Minibinder for a glutaredoxin family protein: edits and predicted effects

The target is a glutaredoxin family protein from Actinomycetes bacterium; the sequence used may be one domain of it.

Target sequence: MRAVNDLPASRVQLIGKPECHLCDEAREVVQMVCDEMNVAFLERSILDDPDLYDEYWERIPVVLVDERVLEFWRINPERLRGALS

Starting binder: QSREFTILIEDDDGNTYTLMILVEEEGDEYFAQARLLYKDKKKKYIPADFELEFDEDLNIIDESVDDLTGEGEFPSGLSIEDLIAMIDLAVQQ

Structure prediction before any mutation:
């Protein structure tokens, strides 16, 4: 199989904003689990994209796995581990 | 097992807030997370977040409030306890 110039897609996205302490707490959990599972995550801010803002402002922080909402507000590390297994 | 509820709340000045509630069951315990939201044509903010823990008989055994002040106002004429009572009532339903 020939190598393709694909960047690995991050399975995990954390959607939040700056100056958000629940987002900071969620990042700690996401970082810990992703480090354990050797998986990268992508962090996005609702302030950078009006469509993200319209969709997620009420629920930040939001964790997506494989482009589906897994959890919002407070993130359960065991559920995140389960979703990445 | 999760349930979502939304309650519209009017304060003494006629401002309308939305209280979003997520209830999750884990074993014999229940957990409620709630977010108070304000939105009008000019501004959007979150005056408070709540976490409540219930025993198997739906009695509150722990509660925590996170005040997100600095970004808006709290509903006039309402207290944190009033909002906790509303969350409790929704969970009892």
């Amino acid at each position: 199989m020939r190598a393709v110039n694909d960047l690995p897609a991050s399975r995990v996205q954390l959607i939040g904003k700056p100056e958000c302490h629940l987002c900071d707490e969620a990042r700690e959990v996401v970082q810990m689990v992703c480090d354990e599972m050797n998986v990268a995550f992508l962090e996005r801010s609702i302030l950078d994209d009006p469509d993200l803002y319209d969709e997620y402002w009420e629920r930040i922080p939001v964790v997506l796995v494989d482009e589906r909402v897994l959890e919002f507000w407070r993130i359960n590390p065991e559920r995140l581990r389960g979703a990445l297994s | 097992q999760s349930r979502e509820f939304t309650i519209l709340i009017e304060d003494d000045d006629g401002n309308t807030y939305t209280l979003m509630i997520l209830v999750e069951e884990e074993g014999d315990e229940y957990f409620a997370q709630a977010r108070l939201l304000y939105k009008d044509k000019k501004k959007k903010y979150i005056p408070a977040d709540f976490e409540l823990e219930f025993d198997e008989d739906l009695n509150i055994i722990d509660e925590s409030v996170d005040d997100l002040t600095g970004e808006g106002e709290f509903p006039s004429g309402l207290s944190i306890e009033d909002l906790i009572a509303m969350i409790d009532l929704a969970v009892q339903q």

All the structures and binding outcomes described here were computed by a model; none was measured in an experiment.

Step 1. L22Q, made on the starting design as the template, was predicted to leave binding about level. Leu22, on the binder's second strand, had sat against the target's Phe72, while Gln22 rested on the target's Trp73 instead. Binder Glu24 and Glu26 also formed salt bridges with the target's Arg74, and the backbone of binder Lys44 hydrogen-bonded to the target's Tyr53. One aromatic neighbour was traded for another, which may be why a polar side chain cost so little here. The template stayed as it was, with Leu22.

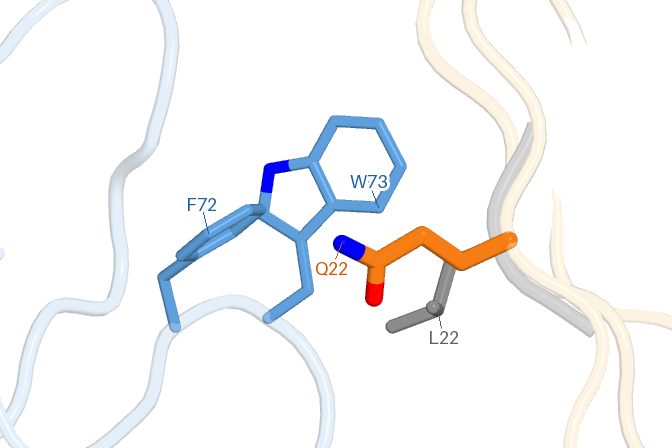
Close-up of L22Q with the target's Phe72 and Trp73, the old binder laid onto the new pose; the old side chain is gray, the new one orange and the target's residues blue. Throughout, dashed lines are the polar contacts of just the one model drawn; the text follows the consensus of the predictions, so the two can differ.

Step 2. L22Q came back together with F31V, and the pair was predicted to boost binding. Gln22 again moved from the target's Phe72 to its Trp73. Phe31, on the third strand, had no steady contact with the target; Val31 just grazed the target's Arg74. Elsewhere, the side chain of binder Asp66 gained a hydrogen bond to the backbone of the target's His21, and binder Gln33 lost one to the backbone of Arg74. Since L22Q alone had made little difference, the gain probably depended on F31V, perhaps because a smaller side chain fits better there. Both edits went into the template.

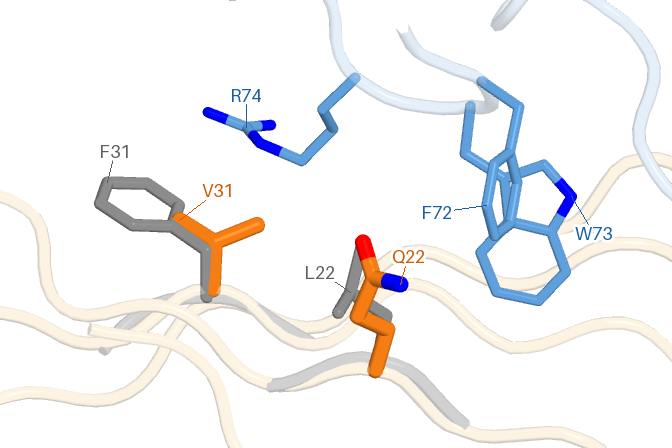
Close-up of L22Q and F31V with the target's Phe72, Trp73 and Arg74, the old binder laid onto the new pose.

Step 3. With Y45E, the model predicted diminished binding. Position 45 lies in a binder loop at the edge of the target's Tyr53 and Trp57, and both the old Tyr45 and the new Glu45 touched them only lightly. Binder Lys41 gained a salt bridge with the target's Glu58, but binder Lys39 came away from Trp57. A plausible reason is that an acidic group suits two aromatic neighbours less well than a tyrosine ring does. Tyr45 was kept.

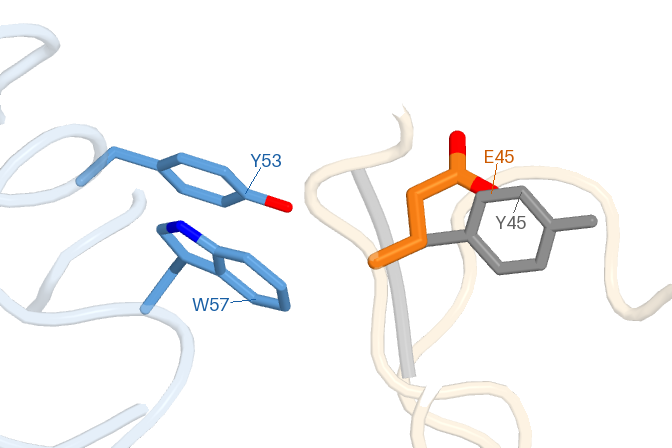
Close-up of Y45E with the target's Tyr53 and Trp57.

Step 4. S2K was predicted to boost binding. Ser2, in the loop at the start of the binder, had no steady contact. Lys2 formed a salt bridge with the target's Glu71, and its side chain hydrogen-bonded to the backbone of the target's Arg74, although it also came near the like-charged Arg79. Binder Val31 now settled fully against Arg74, while binder Arg35 lost its packing on the target's Ile60. The likeliest source of the gain is the new pairing of opposite charges with Glu71. Lys2 joined the template.

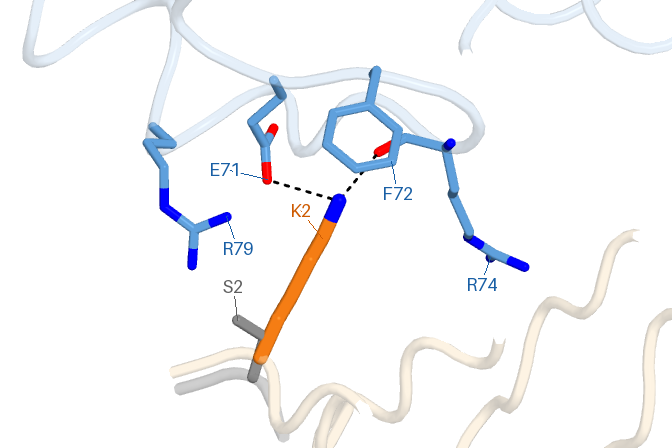
Close-up of S2K with the target's Glu71, Phe72, Arg74 and Arg79, the old binder laid onto the new pose.

Step 5. Y45E returned, now alongside D66Y, and together they were predicted to boost binding. Asp66, on the fifth strand, had packed on the target's His21 and hydrogen-bonded to it; Tyr66 did both as well. Glu45 still only brushed Trp57. Binder Lys41 again paired with the target's Glu58, and Lys39 again left Trp57. Y45E had been unfavorable by itself on an earlier template, so D66Y is the likelier contributor, perhaps through the larger aromatic surface it offers His21, but the two were not separated. Both were carried forward.

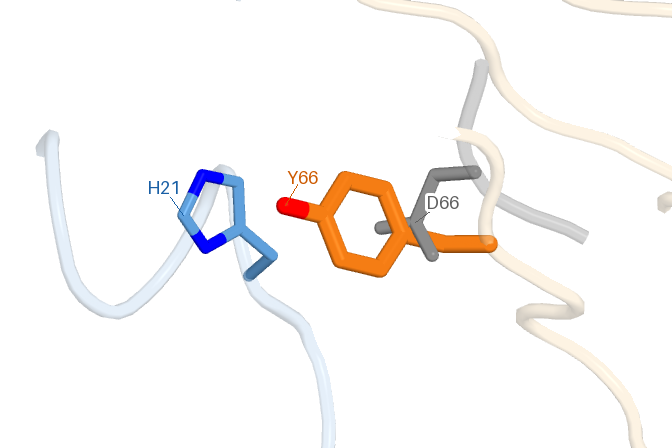
Close-up of D66Y with the target's His21.

Step 6. The combination of V31I, D49K and L68F was predicted to diminish binding. Ile31 packed on the target's Arg74 just as Val31 had. Asp49, on the fourth strand, had grazed the target's Leu22, and Lys49 lost that touch; position 68, in a loop, met nothing before or after. The backbone hydrogen bond from binder Lys44 to the target's Tyr53 also disappeared, which may account for part of the drop. The step cannot say which edit was responsible, and none was kept.

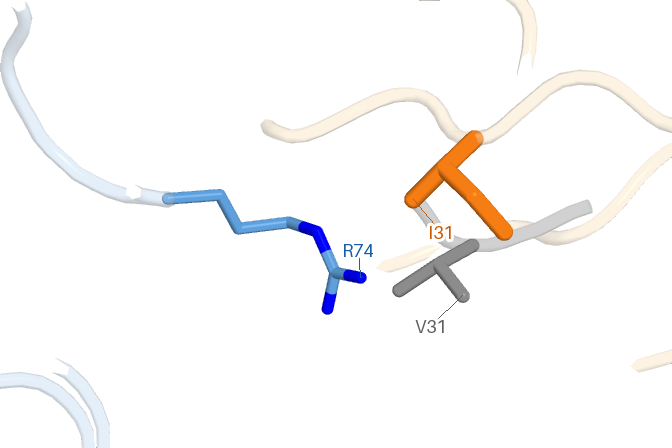
Close-up of V31I with the target's Arg74.

Step 7. K44R was predicted to make no real difference to binding. Lys44, in a loop, packed on the target's Tyr53 and Trp57, formed a salt bridge with Asp54, and hydrogen-bonded to Tyr53 through its backbone. Arg44 kept the packing and the salt bridge but not the backbone hydrogen bond. Binder Lys39 returned to Trp57, while Lys41 lost its salt bridge with the target's Glu58. Both side chains are positively charged, which probably explains the near-tie. The template retained Lys44.

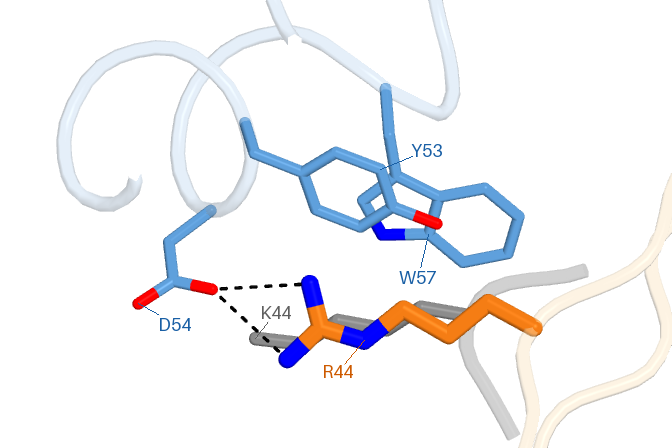
Close-up of K44R with the target's Tyr53, Asp54 and Trp57.

Step 8. K44R was combined with G70P and E81A, and this set was predicted to boost binding. Arg44 now kept every contact Lys44 had made, including the backbone hydrogen bond to the target's Tyr53. Position 70, in a loop, and position 81, in the helix, met no target residue before or after. Binder Glu24 gained a salt bridge with the target's Arg74, and Asp67 packed on Cys20. As K44R alone had been neutral, the gain seems to need G70P, E81A or the combination; proline may stiffen the loop, but the contacts do not show this. All three edits entered the template.

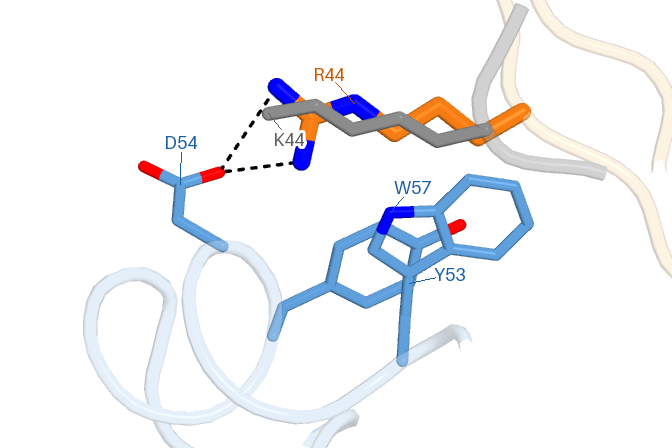
Close-up of K44R with the target's Tyr53, Asp54 and Trp57.

Step 9. R44L was predicted to diminish binding sharply. Leu44 still packed on the target's Tyr53 and Trp57 and kept the backbone hydrogen bond to Tyr53, but the salt bridge with Asp54 was gone. Binder Asp67 also lost its contacts with the target's Cys20 and His21. The simplest inference is that an uncharged side chain leaves Asp54 without a partner. Arg44 stayed.

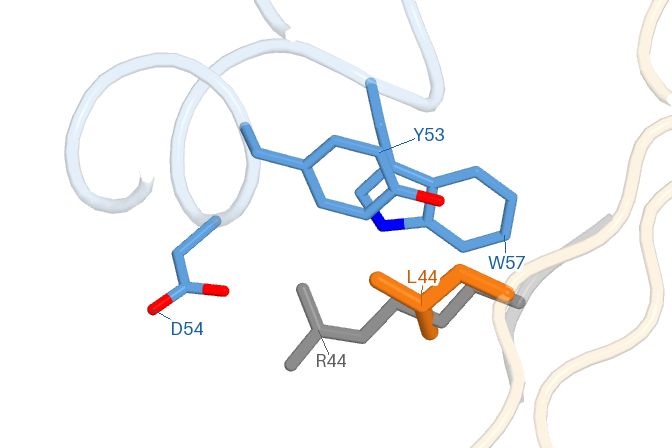
Close-up of R44L with the target's Tyr53, Asp54 and Trp57.

Step 10. L37Y, Y38V and Y66N, made together, were predicted to diminish binding by a wide margin. Leu37, on the third strand, packed on the target's Trp57 and Glu58; Tyr37 kept those contacts, added Trp73, and hydrogen-bonded through its side chain to the backbone of Glu58. Val38 grazed Trp57 much as Tyr38 had. Asn66, however, only skimmed the target's His21, where Tyr66 had packed. Binder Glu24 and Asp67 lost contacts too. The small, polar asparagine is a plausible weak point, though the edits were not tested apart. The template was unchanged.

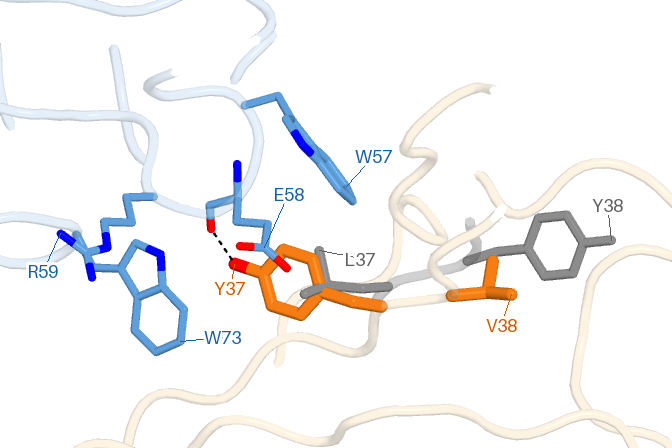
Close-up of L37Y and Y38V with the target's Trp57, Glu58, Arg59 and Trp73.

Step 11. Q33W and R35L together were predicted to diminish binding severely, and the model did not settle on a reliable bound arrangement, so the new contacts cannot be read. Before the change, Gln33 packed on the target's Trp73 and Arg74. Arg35, on the same strand, hydrogen-bonded through its side chain to the backbone of Glu58 and Ile60 and packed on Ile60 and Trp73. Leucine cannot make those hydrogen bonds, a likely part of the loss, but the share due to Trp33 is unknown. Neither edit was kept.

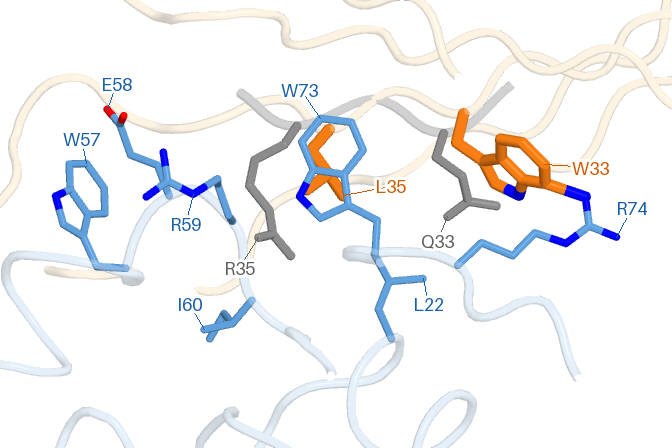
Close-up of Q33W and R35L with the target's Leu22, Trp57, Glu58, Arg59, Ile60, Trp73 and Arg74.

Step 12. E24D plus D49N was predicted to diminish binding. Glu24, on the second strand, had a salt bridge with the target's Arg74; the shorter Asp24 paired with Arg79 instead and lay close to the like-charged Glu71. Asn49 grazed the target's Leu22 as Asp49 had. Binder Lys39 also lost its packing on Trp57. The nearby repulsion from Glu71 may have hurt, although the effects of the two edits remain tangled. Glu24 and Asp49 stayed.

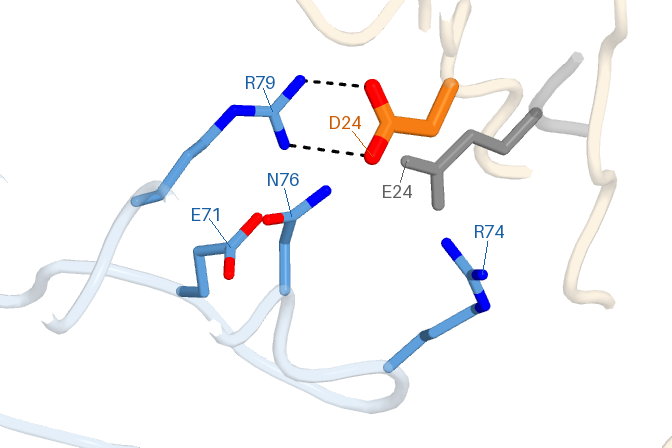
Close-up of E24D with the target's Glu71, Arg74, Asn76 and Arg79.

Step 13. R35N, a single edit, was predicted to diminish binding drastically, again without a dependable bound pose. It put at risk Arg35's side-chain hydrogen bonds to the backbone of the target's Glu58 and Ile60, and its packing on Ile60 and Trp73. Asparagine is polar too, but shorter and uncharged, so it probably cannot do the same work. Arg35 remained in the template.

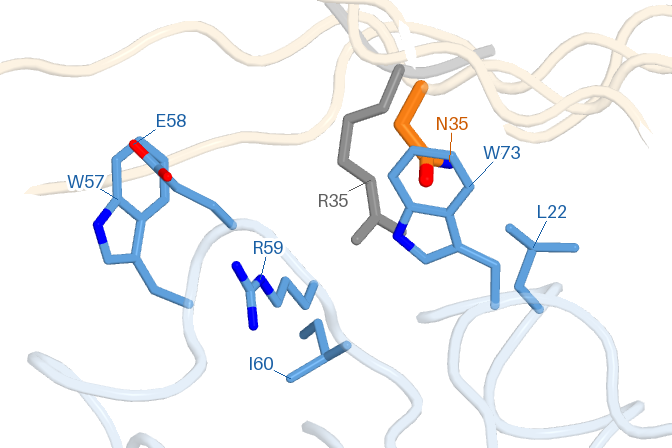
Close-up of R35N with the target's Leu22, Trp57, Glu58, Arg59, Ile60 and Trp73.

Step 14. For R35P with L37I, the prediction was a steep drop in binding, and once more no trustworthy pose emerged. The old Arg35 held the backbone of the target's Glu58 and Ile60, while Leu37 packed on Trp57 and Glu58. Proline's side chain cannot form hydrogen bonds, which probably matters here; what Ile37 contributed cannot be told. The template kept Arg35 and Leu37.

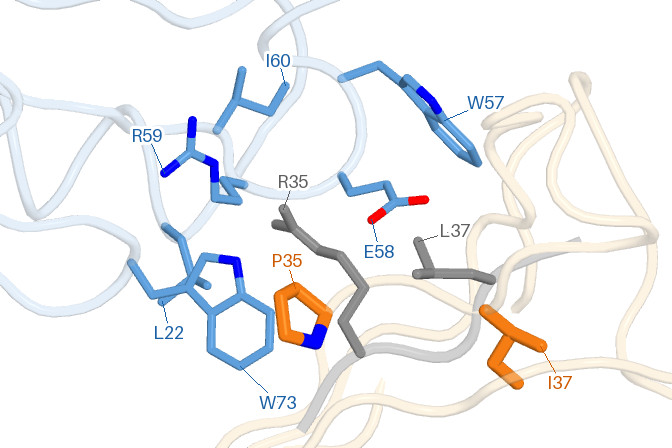
Close-up of R35P and L37I with the target's Leu22, Trp57, Glu58, Arg59, Ile60 and Trp73, the variant laid onto the earlier design's pose.

Step 15. D49K, this time alone, was predicted to diminish binding greatly, with no reliable pose. Asp49 had only grazed the target's Leu22. The edit reverses a charge, but so slight a contact does not explain so large a fall. Asp49 was retained.

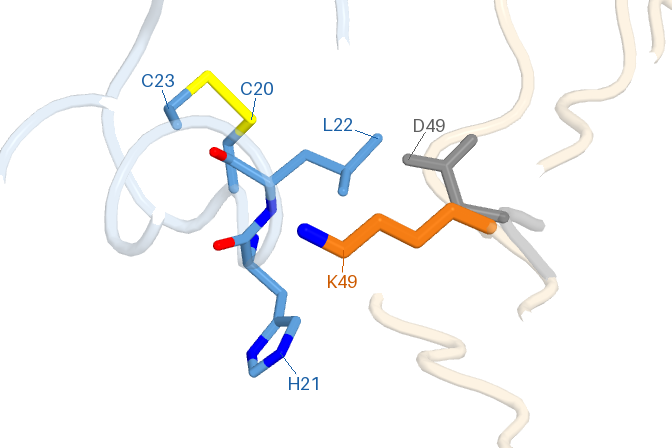
Close-up of D49K with the target's Cys20, His21, Leu22 and Cys23, the variant laid onto the earlier design's pose.

Step 16. Q33V was predicted to boost binding. Gln33 had packed on the target's Trp73 and Arg74; Val33 kept both and added Leu22. A compact hydrophobic side chain probably suits this partly greasy patch better than a polar one. Val33 was taken into the template.

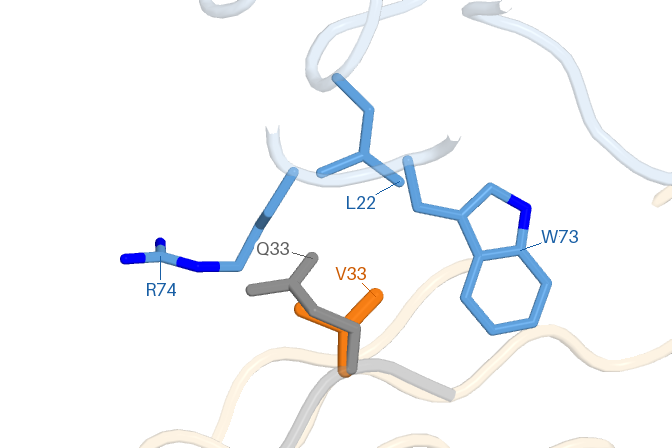
Close-up of Q33V with the target's Leu22, Trp73 and Arg74.

Step 17. P75L was predicted to leave binding essentially unchanged. Position 75 sits in a binder loop away from the target, and neither Pro75 nor Leu75 had a steady contact, which fits the flat result. Pro75 stayed.

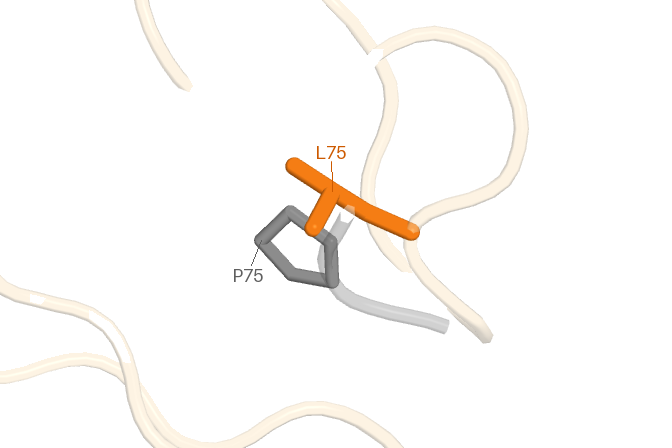
Close-up of P75L, with no target residue close enough to be drawn.

Step 18. V31G, Y66L and D67N, introduced together, were predicted to diminish binding. Gly31 merely grazed the target's Arg74, where Val31 had packed. Leu66 still packed on the target's His21, but Asn67 lost everything Asp67 had: packing on Cys20 and His21, and a side-chain hydrogen bond to the backbone of His21. The lost contacts at 31 and 67 are the plainest suspects, without a way to divide the blame. The template did not change.

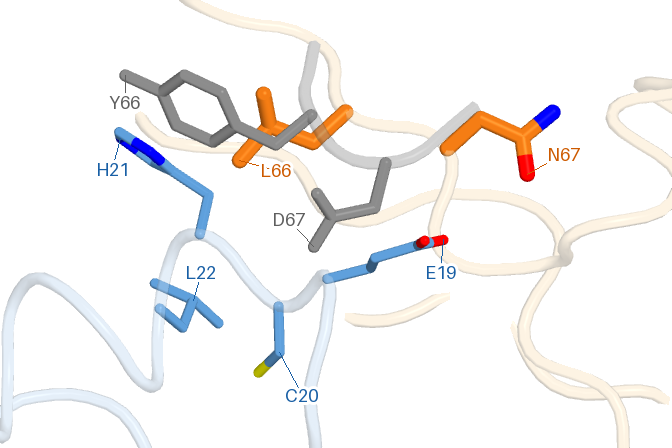
Close-up of Y66L and D67N with the target's Glu19, Cys20, His21 and Leu22.

Step 19. E4D and Y38I as a pair were predicted to have almost no effect on binding. Position 4, on the first strand, had no steady contact in this template or after the edit, and Ile38 grazed the target's Trp57 as lightly as Tyr38 had. Binder Lys39 gained a salt bridge with the target's Glu58, with no clear benefit. Such slight involvement probably explains the tie, and neither edit was adopted.

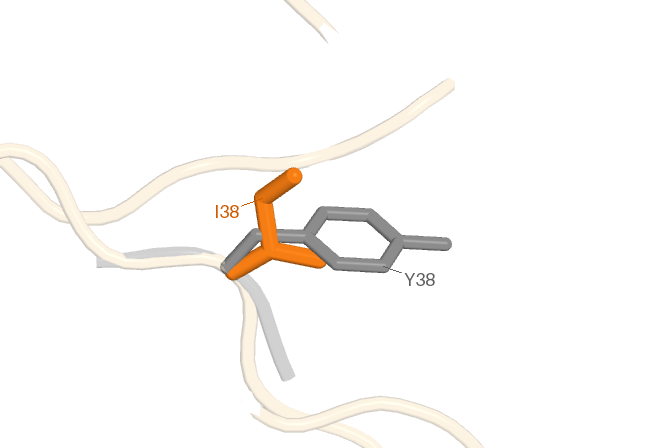
Close-up of Y38I, with no target residue close enough to be drawn.

The overall best was therefore the template from step 16, predicted to bind far better than the starting design. It carries S2K, L22Q, F31V, Q33V, K44R, Y45E, D66Y, G70P and E81A.

Final binder: QKREFTILIEDDDGNTYTLMIQVEEEGDEYVAVARLLYKDKKKREIPADFELEFDEDLNIIDESVYDLTPEGEFPSGLSIADLIAMIDLAVQQ

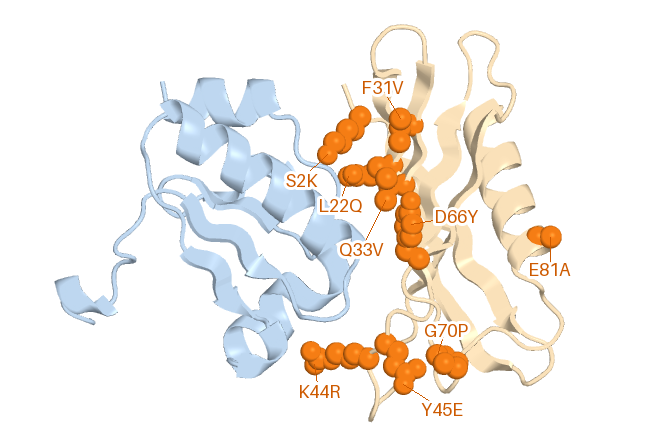
The whole final complex, with the target pale blue, the binder pale orange and the side chains that differ from the start shown as orange spheres.

What this target wants from a binder

The predictions favor keeping Arg35 above all: its side chain holds the backbone of the target's Glu58 and Ile60, and asparagine alone, or leucine or proline in pairs, lost the reliable pose. Position 44 needs a positive charge opposite Asp54; lysine and arginine served about equally, while leucine did badly despite keeping its packing. At position 2, lysine is favored for pairing with Glu71.

Against the target's Leu22, Trp73 and Arg74, a compact hydrophobic residue is favored at 33. Valine also looks suitable at 31, and leucine at 37 is the safe choice, though alternatives at both were tested only in combinations. Near His21, tyrosine at 66 and aspartate at 67 are reasonable choices, with similar doubt. Acidic residues at 24, 26 and 51 can pair with Arg74, but shortening Glu24 is not supported.

Avoid lysine at 49, even though the contacts do not say why. Glutamine at 22 was neutral alone, and glutamate at 45 is an unsettled choice, unfavorable by itself but present in the best design. Position 75 appears tolerant, and contacts alone cannot judge positions 70 and 81, whose edits came with a predicted gain without touching the target.